# A helical minibinder against a DUF3303 protein

Let's begin with the surface our binder covers. It joins strands, loops and short helical stretches, with aromatic and other nonpolar side chains lying among charged residues and asparagines. It belongs to a DUF3303 domain-containing protein from Prevotellaceae.

Here is the target: MTYDINTIYTKYKQFTKKQRHQLLATLQSQGINIVKIEAYEYADAPGIKHLFFYFAEDSRKAIPYFMLNNDIWEQIQLFIIQDVR

And here is our starting minibinder, 93 residues long: PSLKEVLEKIKNFDKKEFKKTKKIIKDFVKNASLKDIVFVFSTLLEVFAEGKGRKYIIKLLALVKKAIEKKEASLSPKEAKKEKDEFKKEYLQ

Computed backbone of the complex, before any changes:
């Protein structure tokens, strides 16, 4: 099951720092080694929202949400929407 | 042009050559694999993050994102999964 990216983005943006850290810890407990998530919305195109996933701390290279394997992306969406830890 | 040549054009983005660069990208993505189109998208994001030419780079990002959507819709779930796995391995290495 896949949610609209705007819904996932909005929910993630409401997370506190603690909730963001807990999300990363939960993902890592599932074998999903994401170390950082960035949420971005283009100022000149406000209907375009993206989540980017980093797999190494000192890397500029991130995987956009739409290039994650569907199974992984569905798990991330579930954890964000339901706030499951 | 090759993927490498397109990526170099993006990394050396010059707003004075925006129309030429846009045409190069448009022509490249017409027949490129999903993986290669996402390489173009991801490299545009790297340039965008540097802050140079953001107004122009946003337009290129939007163009390439539409190409990604079109290409992915043409693929089976198995083909799309393969392309996404290959992109992740090659881009993050």
């Amino acid at each position: 099951m896949t949610y609209d990216i705007n819904t996932i983005y909005t929910k993630y943006k409401q997370f506190t720092k603690k909730q963001r850290h807990q999300l990363l810890a939960t993902l890592q407990s599932q074998g999903i080694n994401i170390v950082k998530i960035e949420a971005y919305e283009y100022a000149d195109a406000p209907g375009i929202k993206h989540l980017f996933f980093y797999f190494a701390e000192d890397s500029r290279k991130a995987i956009p949400y739409f290039m994650l394997n569907n199974d992984i992306w569905e798990q991330i969406q579930l954890f964000i929407i339901q706030d499951v830890r | 042009p090759s993927l490498k040549e397109v990526l170099e054009k993006i990394k050396n983005f010059d707003k004075k050559e925006f129309k030429k660069t846009k045409k190069i990208i448009k022509d490249f993505v017409k027949n490129a694999s999903l993986k290669d189109i996402v390489f173009v998208f991801s490299t545009l994001l790297e340039v965008f993050a540097e802050g140079k030419g953001r107004k122009y780079i946003i337009k290129l990002l939007a163009l390439v994102k539409k190409a990604i959507e079109k290409k992915e819709a043409s693929l089976s779930p198995k083909e799309a999964k393969k392309e996404k796995d290959e992109f992740k391995k090659e881009y993050l290495q």

The binder meets the target with helices 3, 4 and 5. Every structure and binding change here comes from a model's prediction, and none is measured. Each design makes substitutions in the best binder so far, which we'll call the baseline.

## Helix 5 and its neighbours

We start with E50N in helix 3 and F87I in helix 5. From what the model says, the pair likely diminishes binding. Beforehand, binder F87 rests against target I63 and M67, while E50 only grazes target R60. Afterwards, the model cannot place the binder reliably, so contacts can't tell us which substitution is responsible. We keep the starting design.

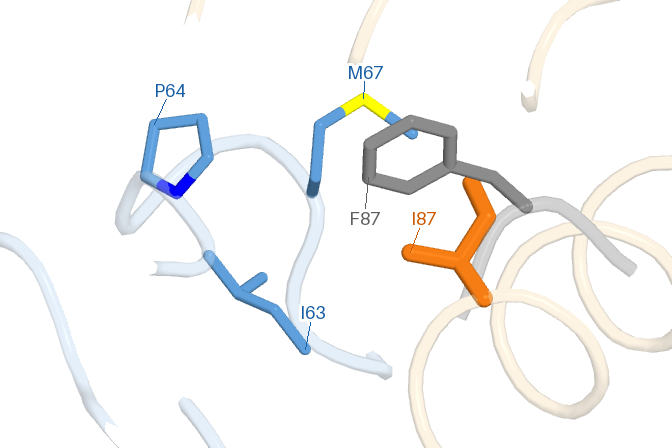
F87I near target I63, P64 and M67, with the old side chain in gray, the new one in orange and target residues in blue. These views use one predicted model apiece and draw its polar contacts as dashes; the description keeps to bonds found in a majority of the models.

K81N, in helix 5, is expected to raise affinity greatly. The lysine hardly reaches target N69, whereas asparagine lies against it and hydrogen-bonds to the backbone of target N70. Binder E72 also gains a hydrogen bond to N70, and binder K84 meets target L68. A short amide seems to suit this polar patch, letting its neighbours settle in. This becomes our baseline.

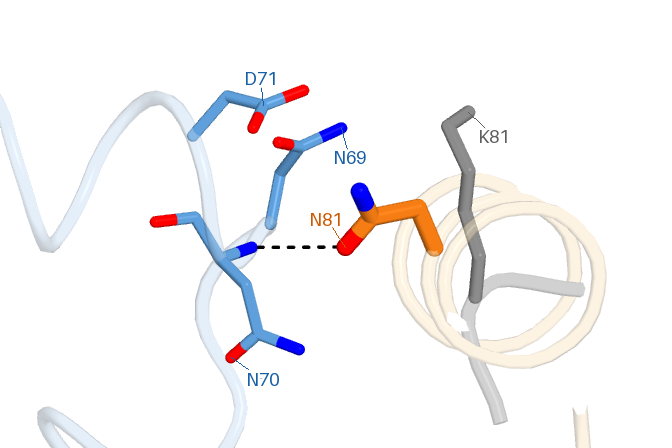
K81N beside target N69, N70 and D71.

If we make I58K in helix 4, the binder is predicted to bind about as strongly. Isoleucine touches target D44; lysine lies along target Y42 and D44 and forms a salt bridge with the latter. The cost of taking water from those charges may cancel their attraction. We keep isoleucine.

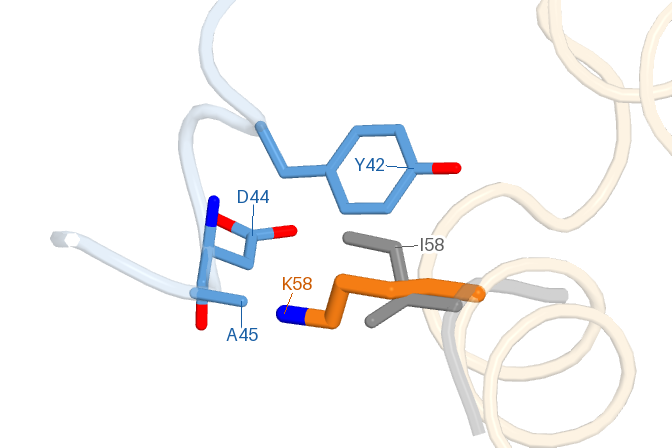
I58K with target Y42, D44 and A45.

After N81Y, the binder shows a large predicted loss in affinity. Tyrosine still touches target N69, but the hydrogen bond to the target's N70 backbone disappears. Binder E72 and K84 lose their bonds to N70 too, and K84 leaves target L68. The ring may be too bulky for this close polar fit, so N81 stays.

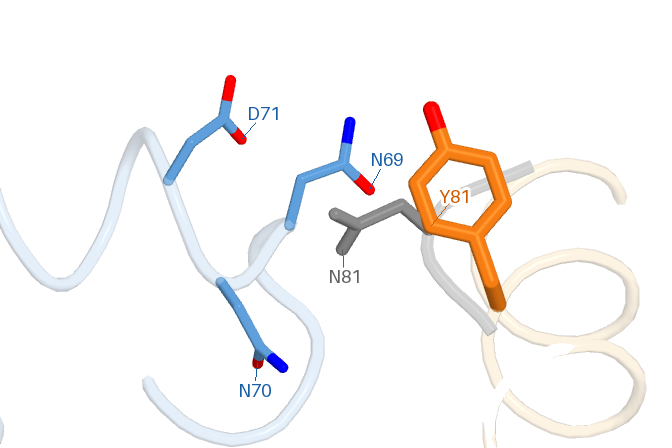
N81Y next to target N69, N70 and D71.

The model says that K84L, a turn along helix 5, likely weakens binding sharply. Lysine lies against target M67 and L68 and hydrogen-bonds to the target's F66 backbone and N70. Leucine makes no lasting contact, and the bond from binder E72 to N70 goes as well. Leucine plausibly cannot span this stretch of the target. We retain K84.

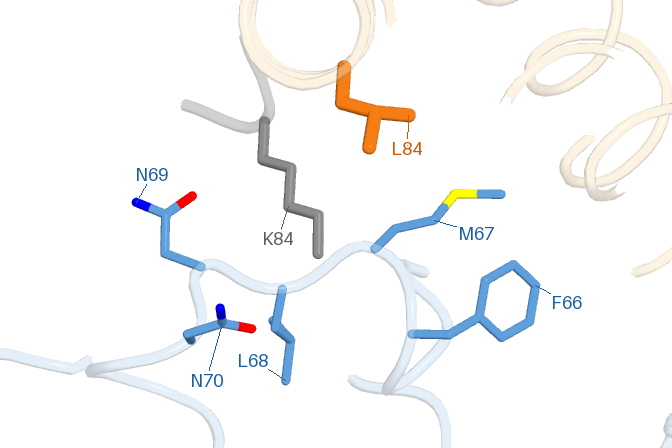
K84L alongside target F66, M67, L68, N69 and N70.

Together, I68M in helix 4 and Y91K in helix 5 are expected to lower affinity substantially. Methionine keeps isoleucine's contact with target F66. Position 91 gives up its packing and backbone hydrogen bond with target K61 and touches target I63 instead. Binder R54 gains a salt bridge to target D44, but binder F41, F48 and I58 lose contacts. We can't separate the two substitutions, and neither goes forward.

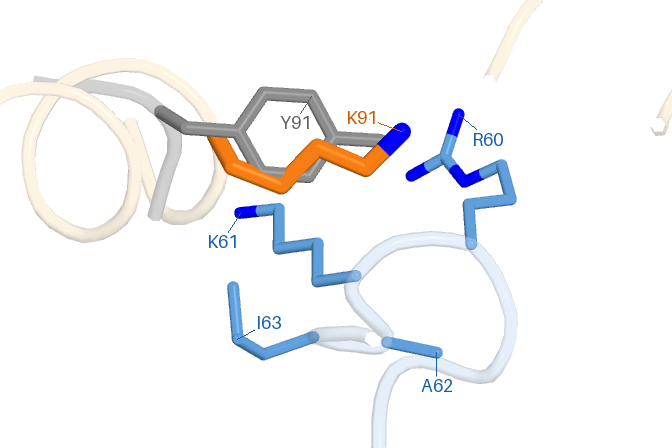
Y91K near target R60, K61, A62 and I63.

If we introduce K88L in helix 5, the binder is predicted to bind more strongly. Lysine lies against target F55 and I63, and leucine here touches just I63. Binder Y91 picks up I63 as binder L92 lets go of it. The likely benefit is removing a charge from nonpolar surroundings. L88 joins the baseline.

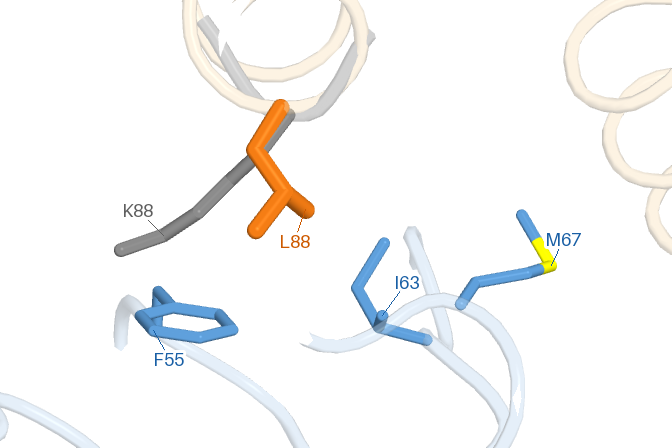
K88L with target F55, I63 and M67.

After N81K and K84Y, modelled affinity falls far below the baseline. Lysine 81 only brushes target N69 and lacks the bond to the N70 backbone. Tyrosine 84 keeps only target M67, with no hydrogen bonds, and binder E72 loses target N70. Undoing the earlier gain at 81 could explain much of this, so tyrosine's own effect is unknown. We drop both.

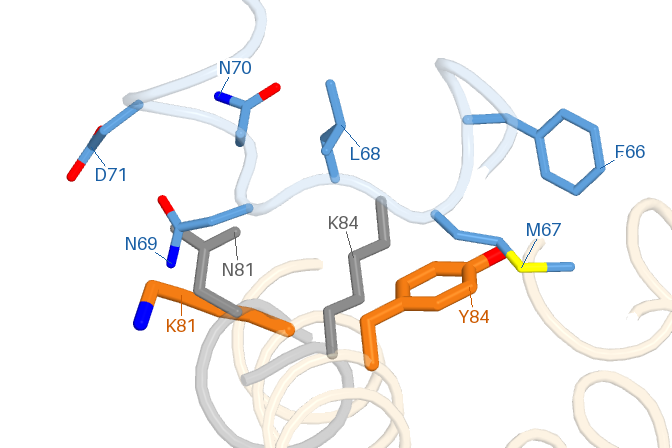
K84Y and N81K beside target F66, M67, L68, N69, N70 and D71.

## The central face and the strands

Next come V38M in helix 3 and A62F in helix 4, which, according to the model, likely enhance binding. Methionine, like valine, sits on target M67. Binder A62 has no stable partner, but phenylalanine reaches target Y42, A45 and I48. Binder I68 also gains target M67, and K84 adds a hydrogen bond to the target's L68 backbone. Filling a nonpolar space with the ring is a plausible explanation, though neither substitution is tested alone. Both enter the baseline.

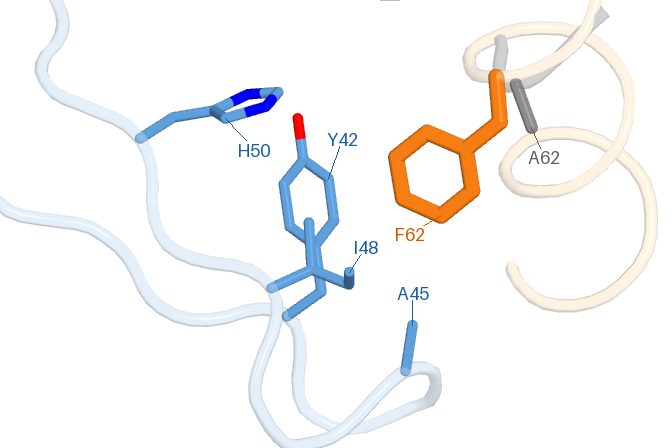
A62F among target Y42, A45, I48 and H50.

L45V, in helix 3, is expected to leave affinity essentially intact. Leucine touches the target's F52 and A62, while the shorter valine reaches only F52, suggesting that the extra reach matters little. L45 stays.

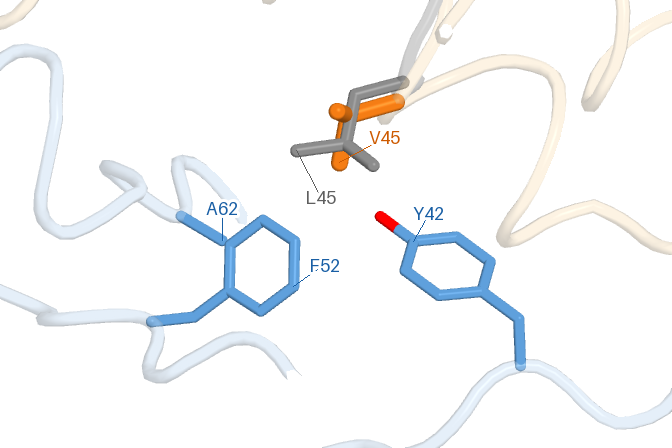
L45V facing target Y42, F52 and A62.

## Along the target from K61 to N70

If we make Y91F, the binder is predicted to hold on about as well. Both rings lie against target K61 and I63, and the hydrogen bond to K61 persists because it uses the binder's backbone. The hydroxyl appears dispensable, but without a gain we keep Y91.

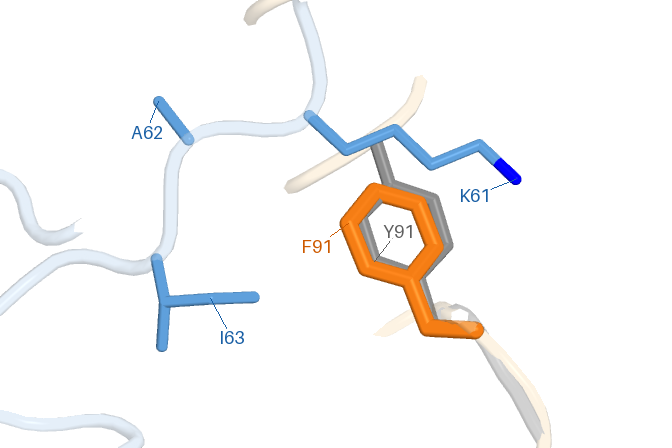
Y91F beside target K61, A62 and I63.

After K84F, computed affinity is roughly level with the baseline. Phenylalanine loses lysine's hydrogen bonds to target F66, L68 and N70, yet still covers target M67, L68 and N69. Remember that leucine lost contact altogether. Maintaining the packing may matter more than those bonds, although the baseline has also changed since then. K84 remains.

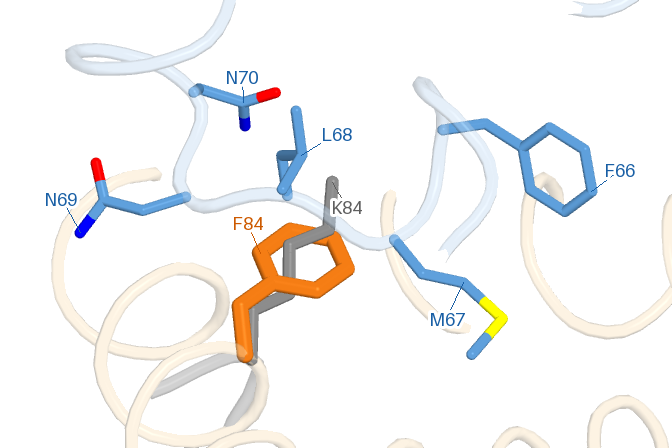
K84F along target F66, M67, L68, N69 and N70.

Going by the model, F41R in helix 3 likely has little effect on binding. Phenylalanine touches target P64, F66 and M67, and arginine keeps the last two. Binder F62 also loses target A45, and K84 loses target M67. Arginine's long chain may partly stand in for the ring. We stay with F41.

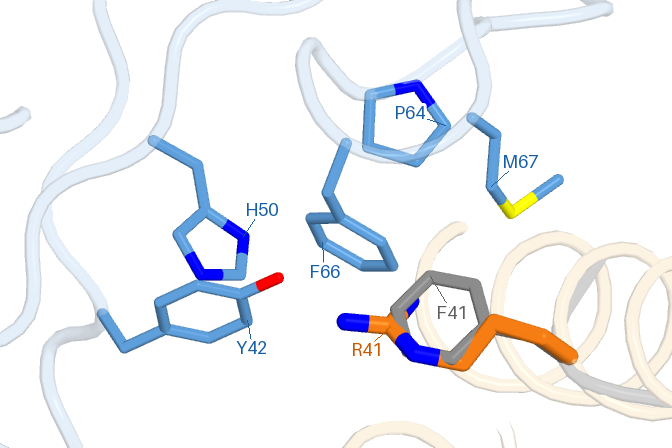
F41R with target Y42, H50, P64, F66 and M67.

M38F is expected to preserve affinity. Either side chain rests on target M67, so this position seems to have room for a ring. Some contacts elsewhere drop away, including binder I68 with that same methionine, at no evident cost. The baseline keeps M38.

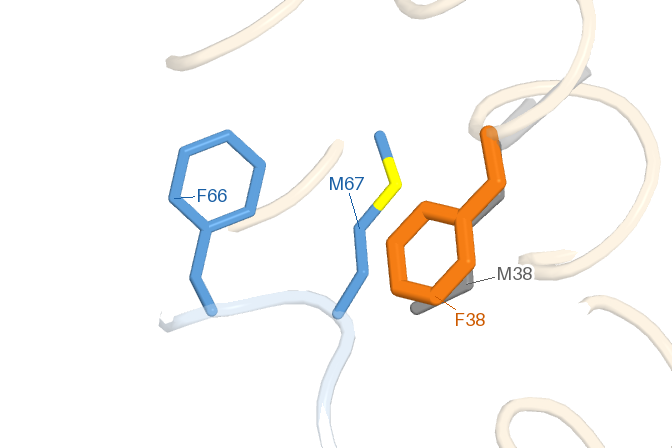
M38F near target F66 and M67.

If the binder carries Y91Q, it is predicted to bind about as strongly. Glutamine still touches target K61, but loses the backbone hydrogen bond and the contact with target I63. Binder L92 leaves K61, while binder E46 gains a salt bridge to it, which may compensate. We keep tyrosine.

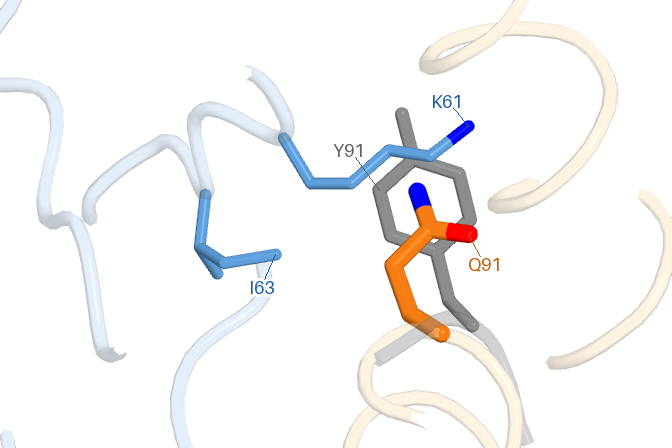
Y91Q next to target K61 and I63.

## Around the target's phenylalanines and M67

After K65I in helix 4, predicted affinity is on a par with the baseline. Lysine lies across target H50 and F66, whereas isoleucine touches only F66. Neither the charge nor the histidine contact seems essential. K65 stays.

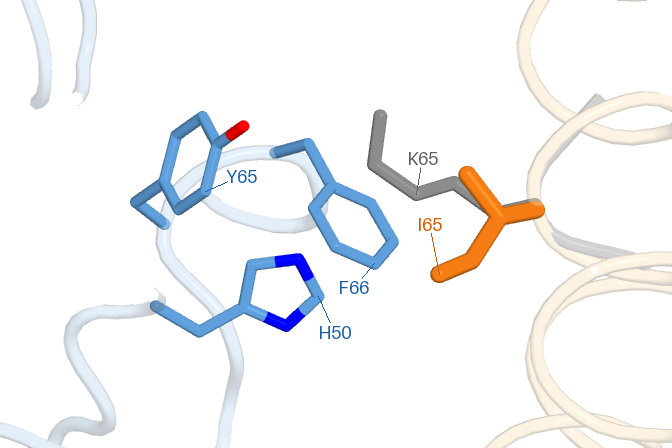
K65I with target H50, Y65 and F66.

From the model's account, S42V in helix 3 likely makes no real difference to binding. Serine just skims target M67, and valine settles against it. Perhaps that methionine is already well covered by other binder residues. We retain serine.

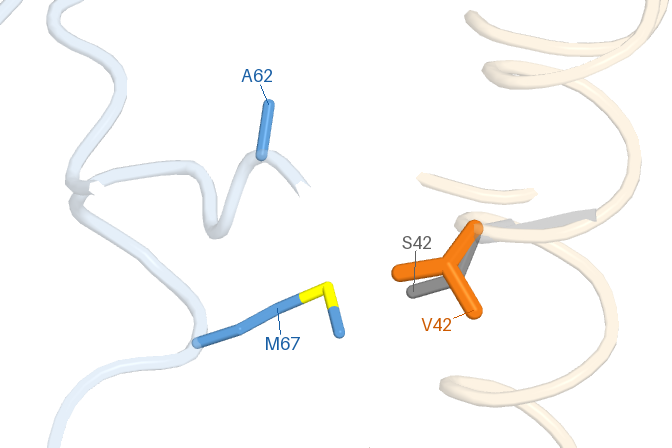
S42V beside target A62 and M67.

L45K in helix 3, together with F87M in helix 5, is expected to leave affinity about where it is. Lysine keeps target F52 but loses target A62, as valine did, and methionine takes over the ring's contact with target M67. Binder R54 gains a hydrogen bond to target Y40, while binder I68 and K84 lose some packing. The flexible chains may supply enough nonpolar surface. Neither is carried forward.

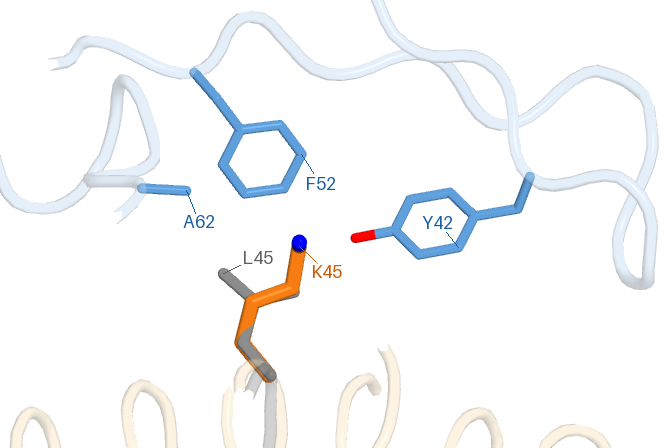
L45K facing target Y42, F52 and A62.

If we make L88I, the model expects much the same binding. In this baseline, leucine touches target F55 and I63; isoleucine touches target I63 and L68. That looks like an even trade of nonpolar partners, and L88 stays.

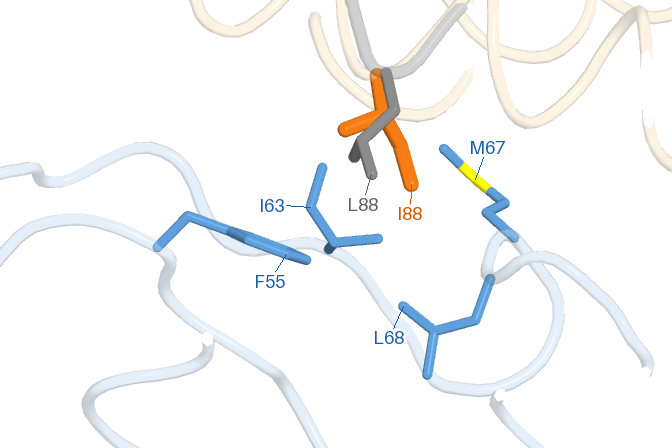
L88I among target F55, I63, M67 and L68.

## The interface as a whole

The best design overall carries V38M, A62F, K81N and K88L. It is predicted to bind far better than the start, with a confidently modelled interface.

Here is its sequence: PSLKEVLEKIKNFDKKEFKKTKKIIKDFVKNASLKDIMFVFSTLLEVFAEGKGRKYIIKLLFLVKKAIEKKEASLSPKEANKEKDEFLKEYLQ

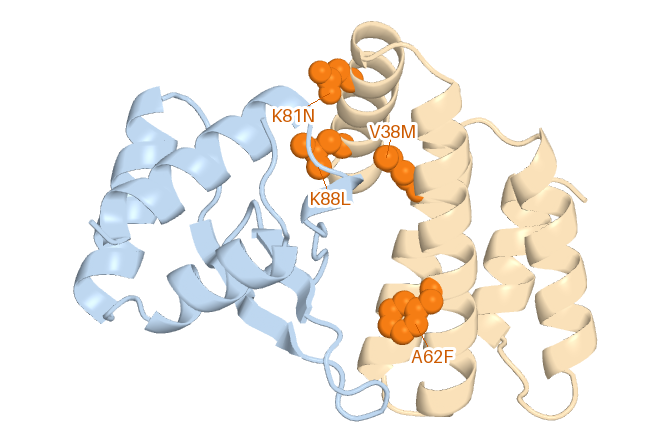
The whole final complex, with the target in pale blue, the binder in pale orange and side chains that differ from the start as orange spheres.

So what does this target want? The predictions favor broad nonpolar coverage. Binder M38, F41, I68 and F87 gather around target M67, while binder L45, F48, I58 and F62 cover the strands and the adjoining loop. Methionine at 38 and phenylalanine at 62 are favored as a pair. At binder 88, near target I63, leucine or isoleucine is preferable to lysine, and binder Y91 and L92 continue the interface over target K61, with phenylalanine or glutamine also tolerated at 91.

At target N69 and N70, the predictions favor a close polar fit, with asparagine at binder 81 supported by binder E72 and D85. Binder 84 appears to need a side chain that stays against target M67 and L68, as lysine and phenylalanine do.

They argue against lysine or tyrosine at 81, leucine at 84, and the pairs E50N with F87I and I68M with Y91K. An added contact alone, like the salt bridge at 58 or the packing at 42, need not improve predicted binding.